The binder covers an exposed β-strand, the hydrophobic surface beside it and a loop near the N-terminus of its target, an archaeal aspartate carbamoyltransferase regulatory chain.

Target sequence: MAKDIRITPIKNGTAIDHLNTGSAYKILEVLDLRDFTVTVGMNVESRKMGKKDIMFIEGRELSKNELNTIALVGKGATINIIRDAEIKNKSELGYPESVEGIMKCINPKCITNAERIPAKFQIRKEPLEAKCFYCEMRMGEKEIISSIKSD

Starting binder sequence: GIIIKDNKLVYKSENGQIIIVEGVPDEIPYETFKRLFKEQIEGYEKQAKKQEESEDKELYLYFAGLAKALVKALSQ

Folding the sequences together gives this model.
Amino acid sequence: MAKDIRITPIKNGTAIDHLNTGSAYKILEVLDLRDFTVTVGMNVESRKMGKKDIMFIEGRELSKNELNTIALVGKGATINIIRDAEIKNKSELGYPESVEGIMKCINPKCITNAERIPAKFQIRKEPLEAKCFYCEMRMGEKEIISSIKSD
Amino acid sequence: GIIIKDNKLVYKSENGQIIIVEGVPDEIPYETFKRLFKEQIEGYEKQAKKQEESEDKELYLYFAGLAKALVKALSQ
């Protein structure tokens, strides 16, 4: 088997920093990371936040939908691309203007719940709100977070 | 303490930090793990010394500290 070393060195991958405490569990629930080594540090001391969660996903670049999911769950998270034990790129996640295919509409009569059509939402901030493109249902923060799905 | 079950390692540090590593085999090849993480600790500490940016330095020190904690936890 190609994995004689069962815990991979923290050398190449994506670090998701500055997550609010508890956010790492939600990200583990909603992202399909089963094929990757993931290290989660919970309740880590942080100069910026007092306490934070950190995730490191070995050997993986995150897709746009994965980044959008993280942005909705862990607002203000910092994405660090690590290569050869060096931070090669750093960016802060903001809310996207729109999302598609990462959450279900809460309206049971929405066509996206009756057919295999990816639900699309316009995202507003302050407060966080999602408006369904198809049925115009509005979803607040708690509804957004609970409606994010793994596929 | 360390728990290894269902391809997951869970370690709680002395300061109450919880470290979870997914994708871990039920049995860890300990000596290889120690050697590779020792190299990573040294690498990340060297990178931290180069940094003036406090967030980058903090992240490098976090990775070095994480590797140290895992090595310590696996030492009997």

This 76-residue minibinder pairs its third strand with the target's strand, lays its first helix against the loop and rests its second helix on the sheet. All structures and binding effects here are computed, and none has been tested experimentally. Each mutant is made from, and compared with, the reference, meaning the best design so far.

Does combining Leu9Phe, Glu22Leu and Tyr30Lys favour binding or disfavour it?

Result: Favours it, by prediction, and this mutant becomes the reference. On the third strand, Leu22 keeps the backbone hydrogen bond to target Val38 and adds packing against it, plausibly because leucine suits a nonpolar neighbour better than glutamate does. Binder positions 9 and 30 make no lasting contact, though no change can be credited alone.

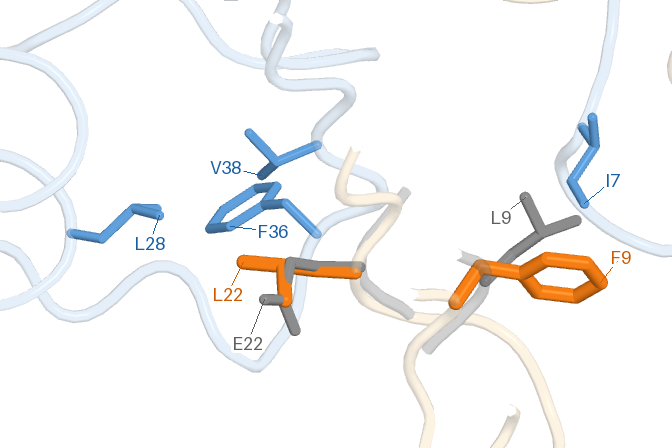
Glu22Leu and Leu9Phe, with old side chains gray, new ones orange, and target Ile7, Leu28, Phe36 and Val38 blue. Only one of the repeated predictions is pictured each time, with dashes for its possible hydrogen bonds; some don't hold up in repeat predictions, and the text doesn't count them.

Say we put Ile18Trp into the binder. Gain, loss, or no real change?

Result: No real change in predicted binding, so Ile18 stays. Either residue at this third-strand position pairs with the backbone of target Met42 and packs against it, so the larger ring seems to add little.

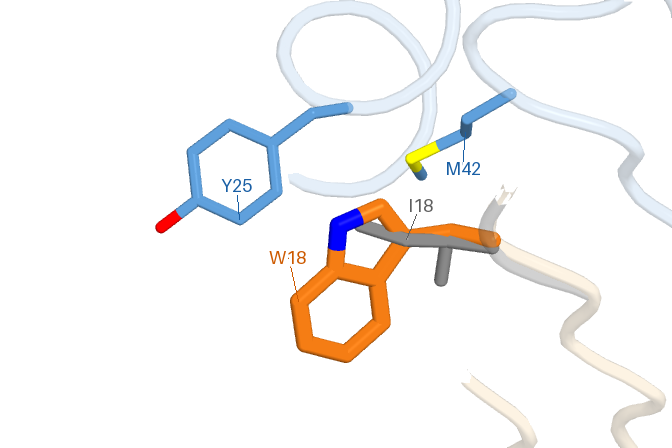
Ile18Trp beside target Tyr25 and Met42.

Is it correct to say that the mutant with Ile20Trp, Leu59Arg and Phe63Leu outperforms the reference?

Result: No; it is predicted to underperform by a wide margin. It cannot be placed reliably on the target, so its contacts are unknown. In the reference's second helix, Leu59 touches target Ala15, Asp17 and Asn80, while Phe63 meets Ala15, Ile54, Met55 and Phe56. Adding a charge and removing a ring may spoil that largely nonpolar fit.

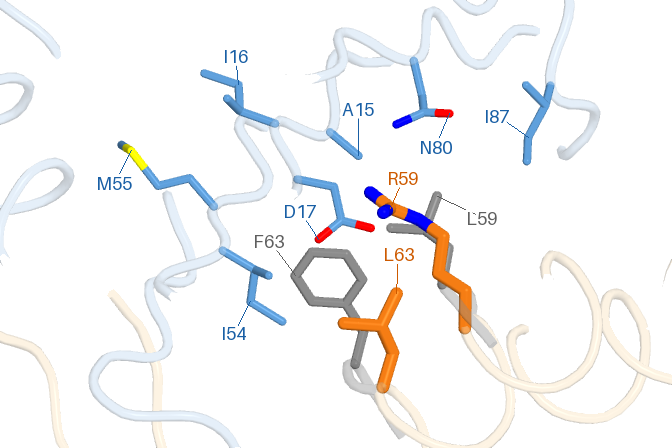
Phe63Leu and Leu59Arg, laid onto the reference's pose, near target Ala15, Asp17, Ile54 and Asn80.

Does Thr32Leu weaken the interaction?

Result: Yes, the modelled interaction weakens. Thr32, in the first helix, has no steady target partner, and leucine only grazes target Ile5. These contacts do not explain the loss.

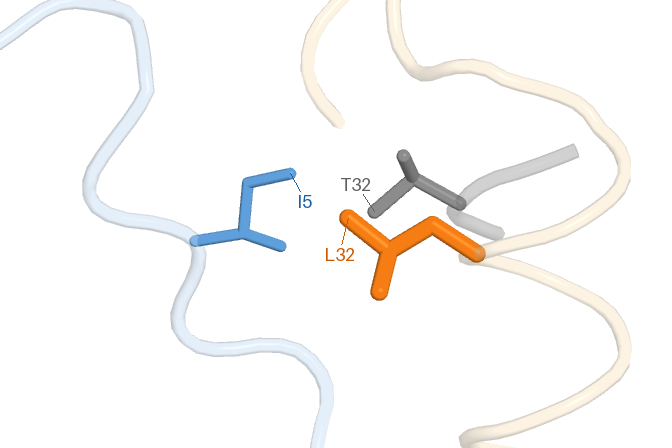
Thr32Leu near target Ile5.

Tighter or looser binding after Tyr62Asn?

Result: Much tighter, by prediction, and the change is carried forward. In the second helix, Tyr62 lies against target Val44, Lys52 and Ile54 and hydrogen-bonds to the Glu45 backbone. Asparagine keeps that bond and the Ile54 contact while adding a hydrogen bond to Lys52. A compact amide probably fits this partly polar spot better than a bulky ring.

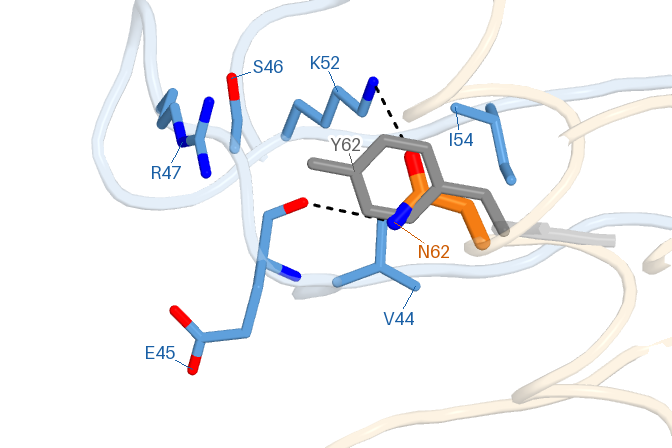
Tyr62Asn among target Val44, Glu45, Lys52 and Ile54.

Do Gln40Val, Gln47Ile and Glu58Gln together favour binding or disfavour it?

Result: Disfavour it, in the model. In the first helix, Val40 cannot make glutamine's hydrogen bond to the target Ile7 backbone. In the second, Gln58 loses glutamate's salt bridge to target Lys52 and its contacts with Ser46 and Arg47. These losses may outweigh the packing that binder Ile47 gains on target Ile10.

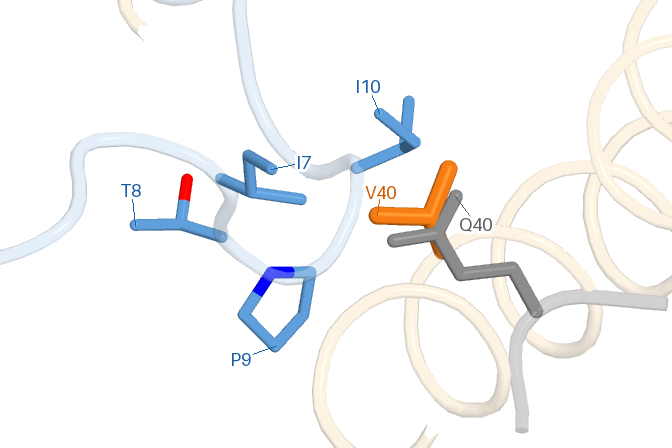
Gln40Val beside target Ile7, Thr8, Pro9 and Ile10.

Say we introduce Ile18Pro, Glu58Ile and Asn62Phe. Gain, loss, or no real change?

Result: A large predicted loss, with no trustworthy bound arrangement. Proline lacks a backbone amide hydrogen and could disrupt strand pairing with target Met42. The other two changes remove polar groups that engage target Lys52. Any of the three may contribute.

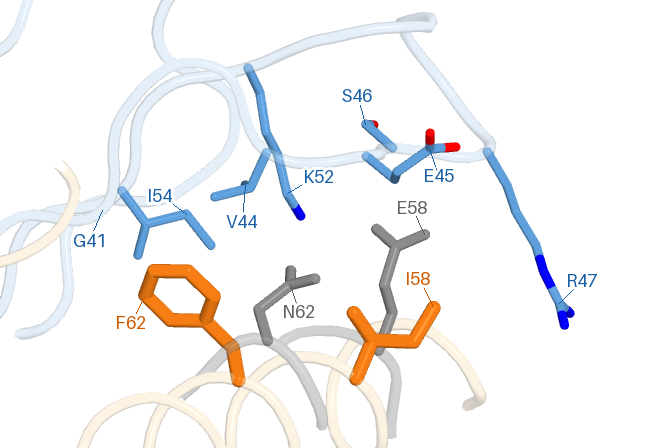
Asn62Phe and Glu58Ile with target Glu45, Ser46, Arg47 and Lys52.

Is it correct to say that Tyr60Asn outperforms the reference?

Result: No; it is predicted to underperform. From the second helix, Tyr60 packs against target Ile10 and Ile87 and hydrogen-bonds to the Ala85 backbone. Asparagine keeps none of this, presumably being too short. The same substitution thus has opposite effects at binder positions 60 and 62.

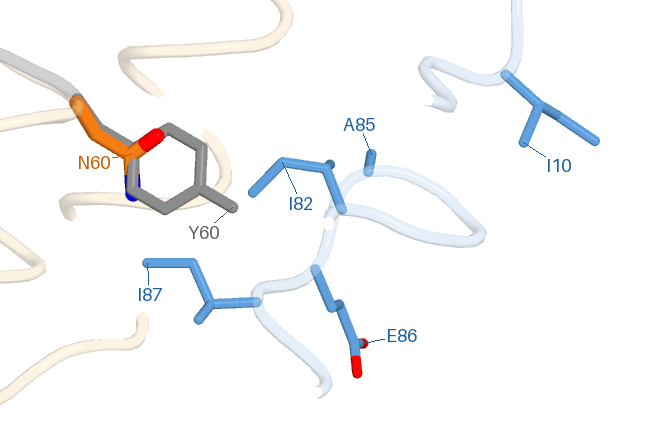
Tyr60Asn with target Ile10, Ala85 and Ile87.

Do Val21Thr, Leu22Val and Val24Phe weaken the interaction?

Result: Yes, the computed interaction weakens greatly. Binder Val22 retains the backbone bond to target Val38 but loses leucine's packing, and Phe24, in the following loop, loses valine's contact with target Ile5. Binder position 21 stays marginal. Reduced nonpolar contact around the strand's end is a likely cause.

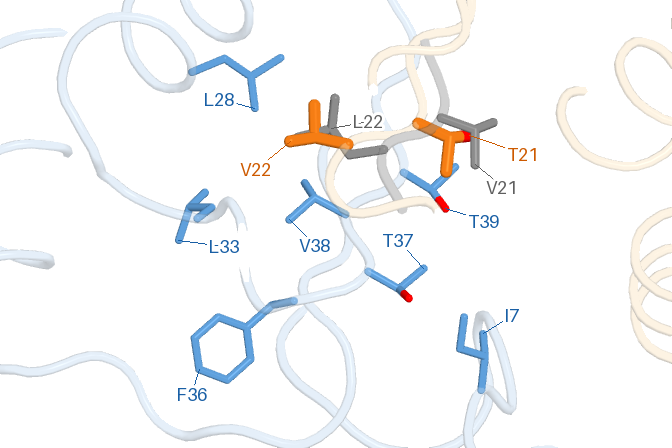
Leu22Val and Val21Thr near target Thr37, Val38 and Thr39.

Tighter or looser binding after Gln17Tyr, Phe37Val and Leu66His?

Result: Far looser, by prediction. Binder Tyr17 still meets target Val44, but Val37 in the first helix scarcely reaches target Ile7, where phenylalanine rests. In the second helix, His66 keeps leucine's contact with target Gly41 and loses Ile54. Thinner hydrophobic packing from both helices could account for the drop.

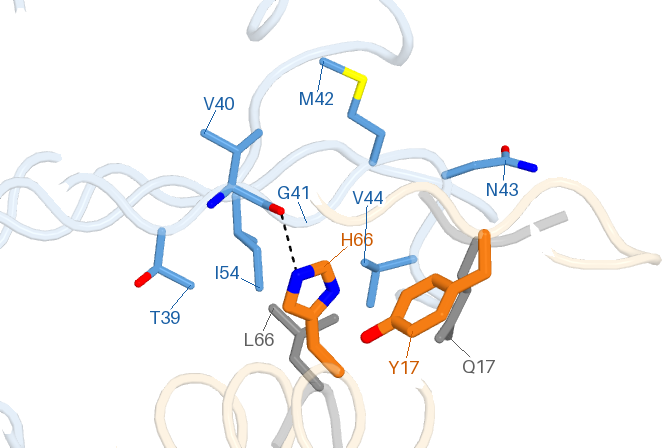
Leu66His and Gln17Tyr with target Gly41, Val44 and Ile54.

Does pairing Phe9Leu with Thr32Glu favour binding or disfavour it?

Result: Favours it, in the model, and both changes enter the reference, restoring the starting leucine in the second strand. Neither position steadily touches the target before or after. Contacts elsewhere are both gained and lost, leaving the improvement unexplained.

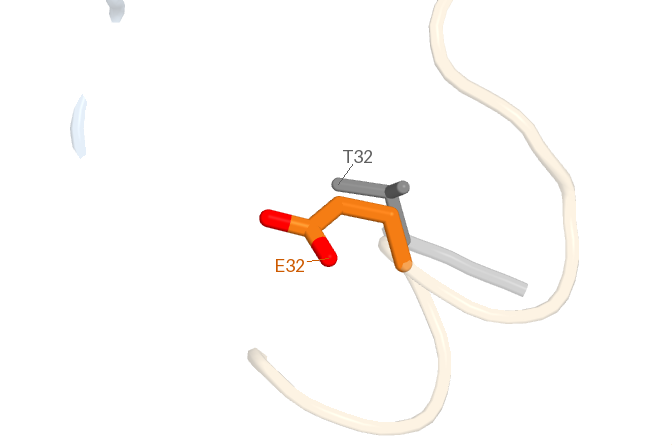
Thr32Glu, with no target residue close enough to be drawn.

Say we make the Phe63Ile mutant. Gain, loss, or no real change?

Result: A predicted loss. Binder Phe63 spans target Ile10, Thr39, Ile54, Met55 and Phe56, whereas isoleucine merely brushes Ile82. Both side chains are hydrophobic, so this lone change suggests that the ring's reach and shape matter.

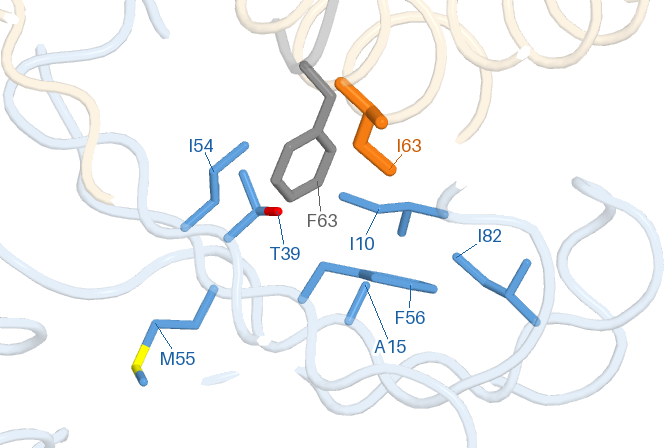
Phe63Ile among target Ile10, Ile54, Phe56 and Ile82.

Is it correct to say that the mutant with Val21His, Phe63Tyr and Leu66Ser outperforms the reference?

Result: No; its predicted binding falls far short. Binder His21 gains a hydrogen bond to target Thr39, and Tyr63 keeps most of the ring's packing while bonding to the backbone of target Met55 and Phe56. Binder Ser66, however, gives up target Gly41 and Ile54. That loss, or the cost of burying polar groups, may outweigh the new bonds.

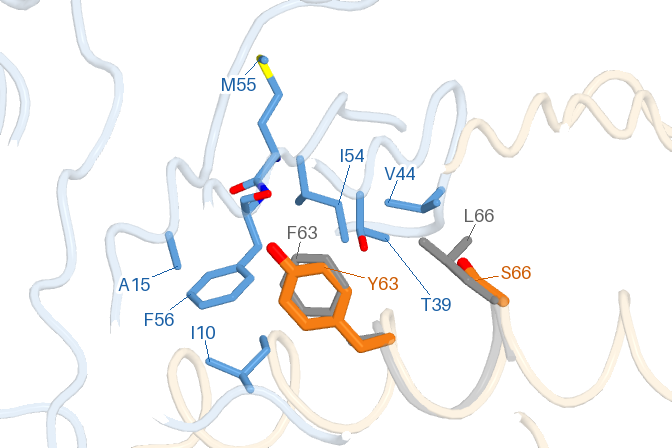
Phe63Tyr and Leu66Ser with target Val44, Ile54, Met55 and Phe56.

Does Leu22Phe weaken the interaction?

Result: No, the modelled interaction is essentially unaffected, and Leu22 stays. Phenylalanine preserves the contacts with target Val38 and also reaches Leu28 and Val40, while binder Tyr60 loses touch with target Ile10. Leucine appears large enough already.

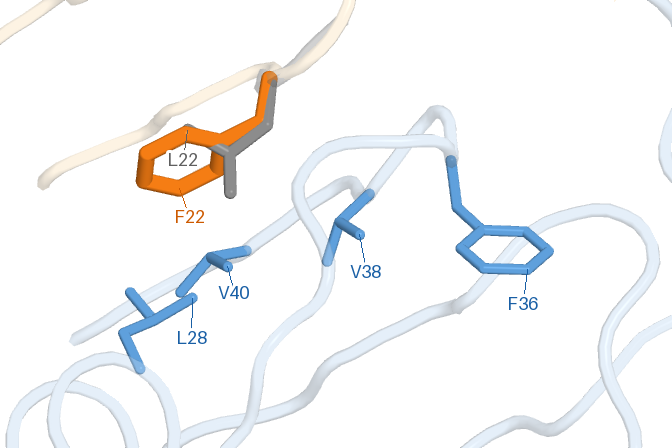
Leu22Phe beside target Leu28, Val38 and Val40.

Tighter or looser binding after Ile19Gly, Glu53Arg and Phe63Arg?

Result: Looser, by prediction. Reversing the charge at binder loop position 53 removes a salt bridge to target Lys90. Binder Arg63 hydrogen-bonds to target Thr39 but leaves Ile10, Ile54 and Met55, a patch that probably suits a charge poorly. Binder position 19 hardly meets the target either way, though glycine might loosen the strand.

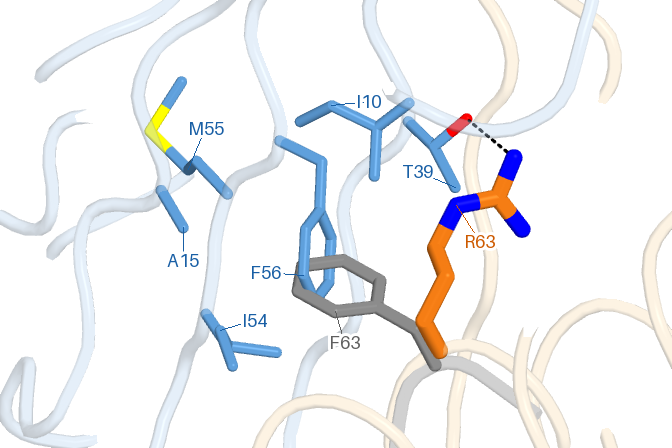
Phe63Arg among target Ile10, Thr39, Ile54 and Phe56.

Does Ile20Trp alone favour binding or disfavour it?

Result: Neither, it seems from the model, so Ile20 stays. Tryptophan keeps the strand's backbone bond to target Val40 and adds packing against Tyr25, Leu28 and Met42 without evident benefit. Its neutrality here points to Leu59Arg, Phe63Leu or both as the trouble in the earlier mutant that included it.

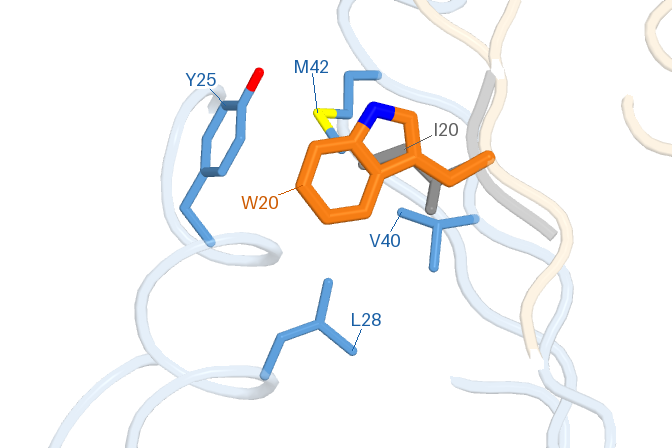
Ile20Trp with target Tyr25, Leu28, Val40 and Met42.

The best design overall carries Glu22Leu, Tyr30Lys, Thr32Glu and Tyr62Asn, and is predicted to bind far better than the starting binder.

Final sequence: GIIIKDNKLVYKSENGQIIIVLGVPDEIPKEEFKRLFKEQIEGYEKQAKKQEESEDKELYLNFAGLAKALVKALSQ

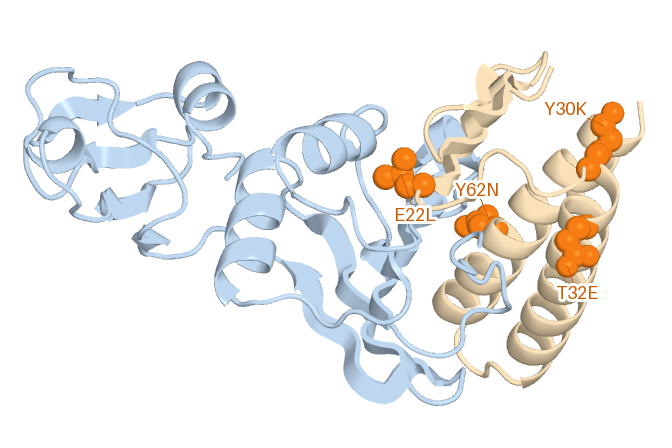
The final complex, with the target pale blue, the binder pale orange and side chains that differ from the start as orange spheres.

For this target, the predictions favour a binder strand whose positions 18, 20 and 22 pair with the backbone of target Met42, Val40 and Val38. Isoleucine at 18 and 20 and leucine at 22 suffice; aromatic replacements bring no clear gain.

On the binder's helices, they favour phenylalanine at 63 over the hydrophobic patch around target Ile54 and Phe56, tyrosine at 60 reaching target Ile87, and a small polar asparagine at 62 beside target Glu45 and Lys52. Single changes support each of these. Combined changes suggest, less firmly, keeping binder Val24, Phe37, Leu59 and Leu66 for packing, Gln40 for hydrogen bonding to the target loop, and Glu53 and Glu58 opposite target Lys90 and Lys52.

The predictions argue against leucine at binder position 32 and against removing the rings at 60 or 63. Proline or glycine in the pairing strand, and polar side chains at 63 or 66, appear only in poorer combined mutants and are probably best avoided too.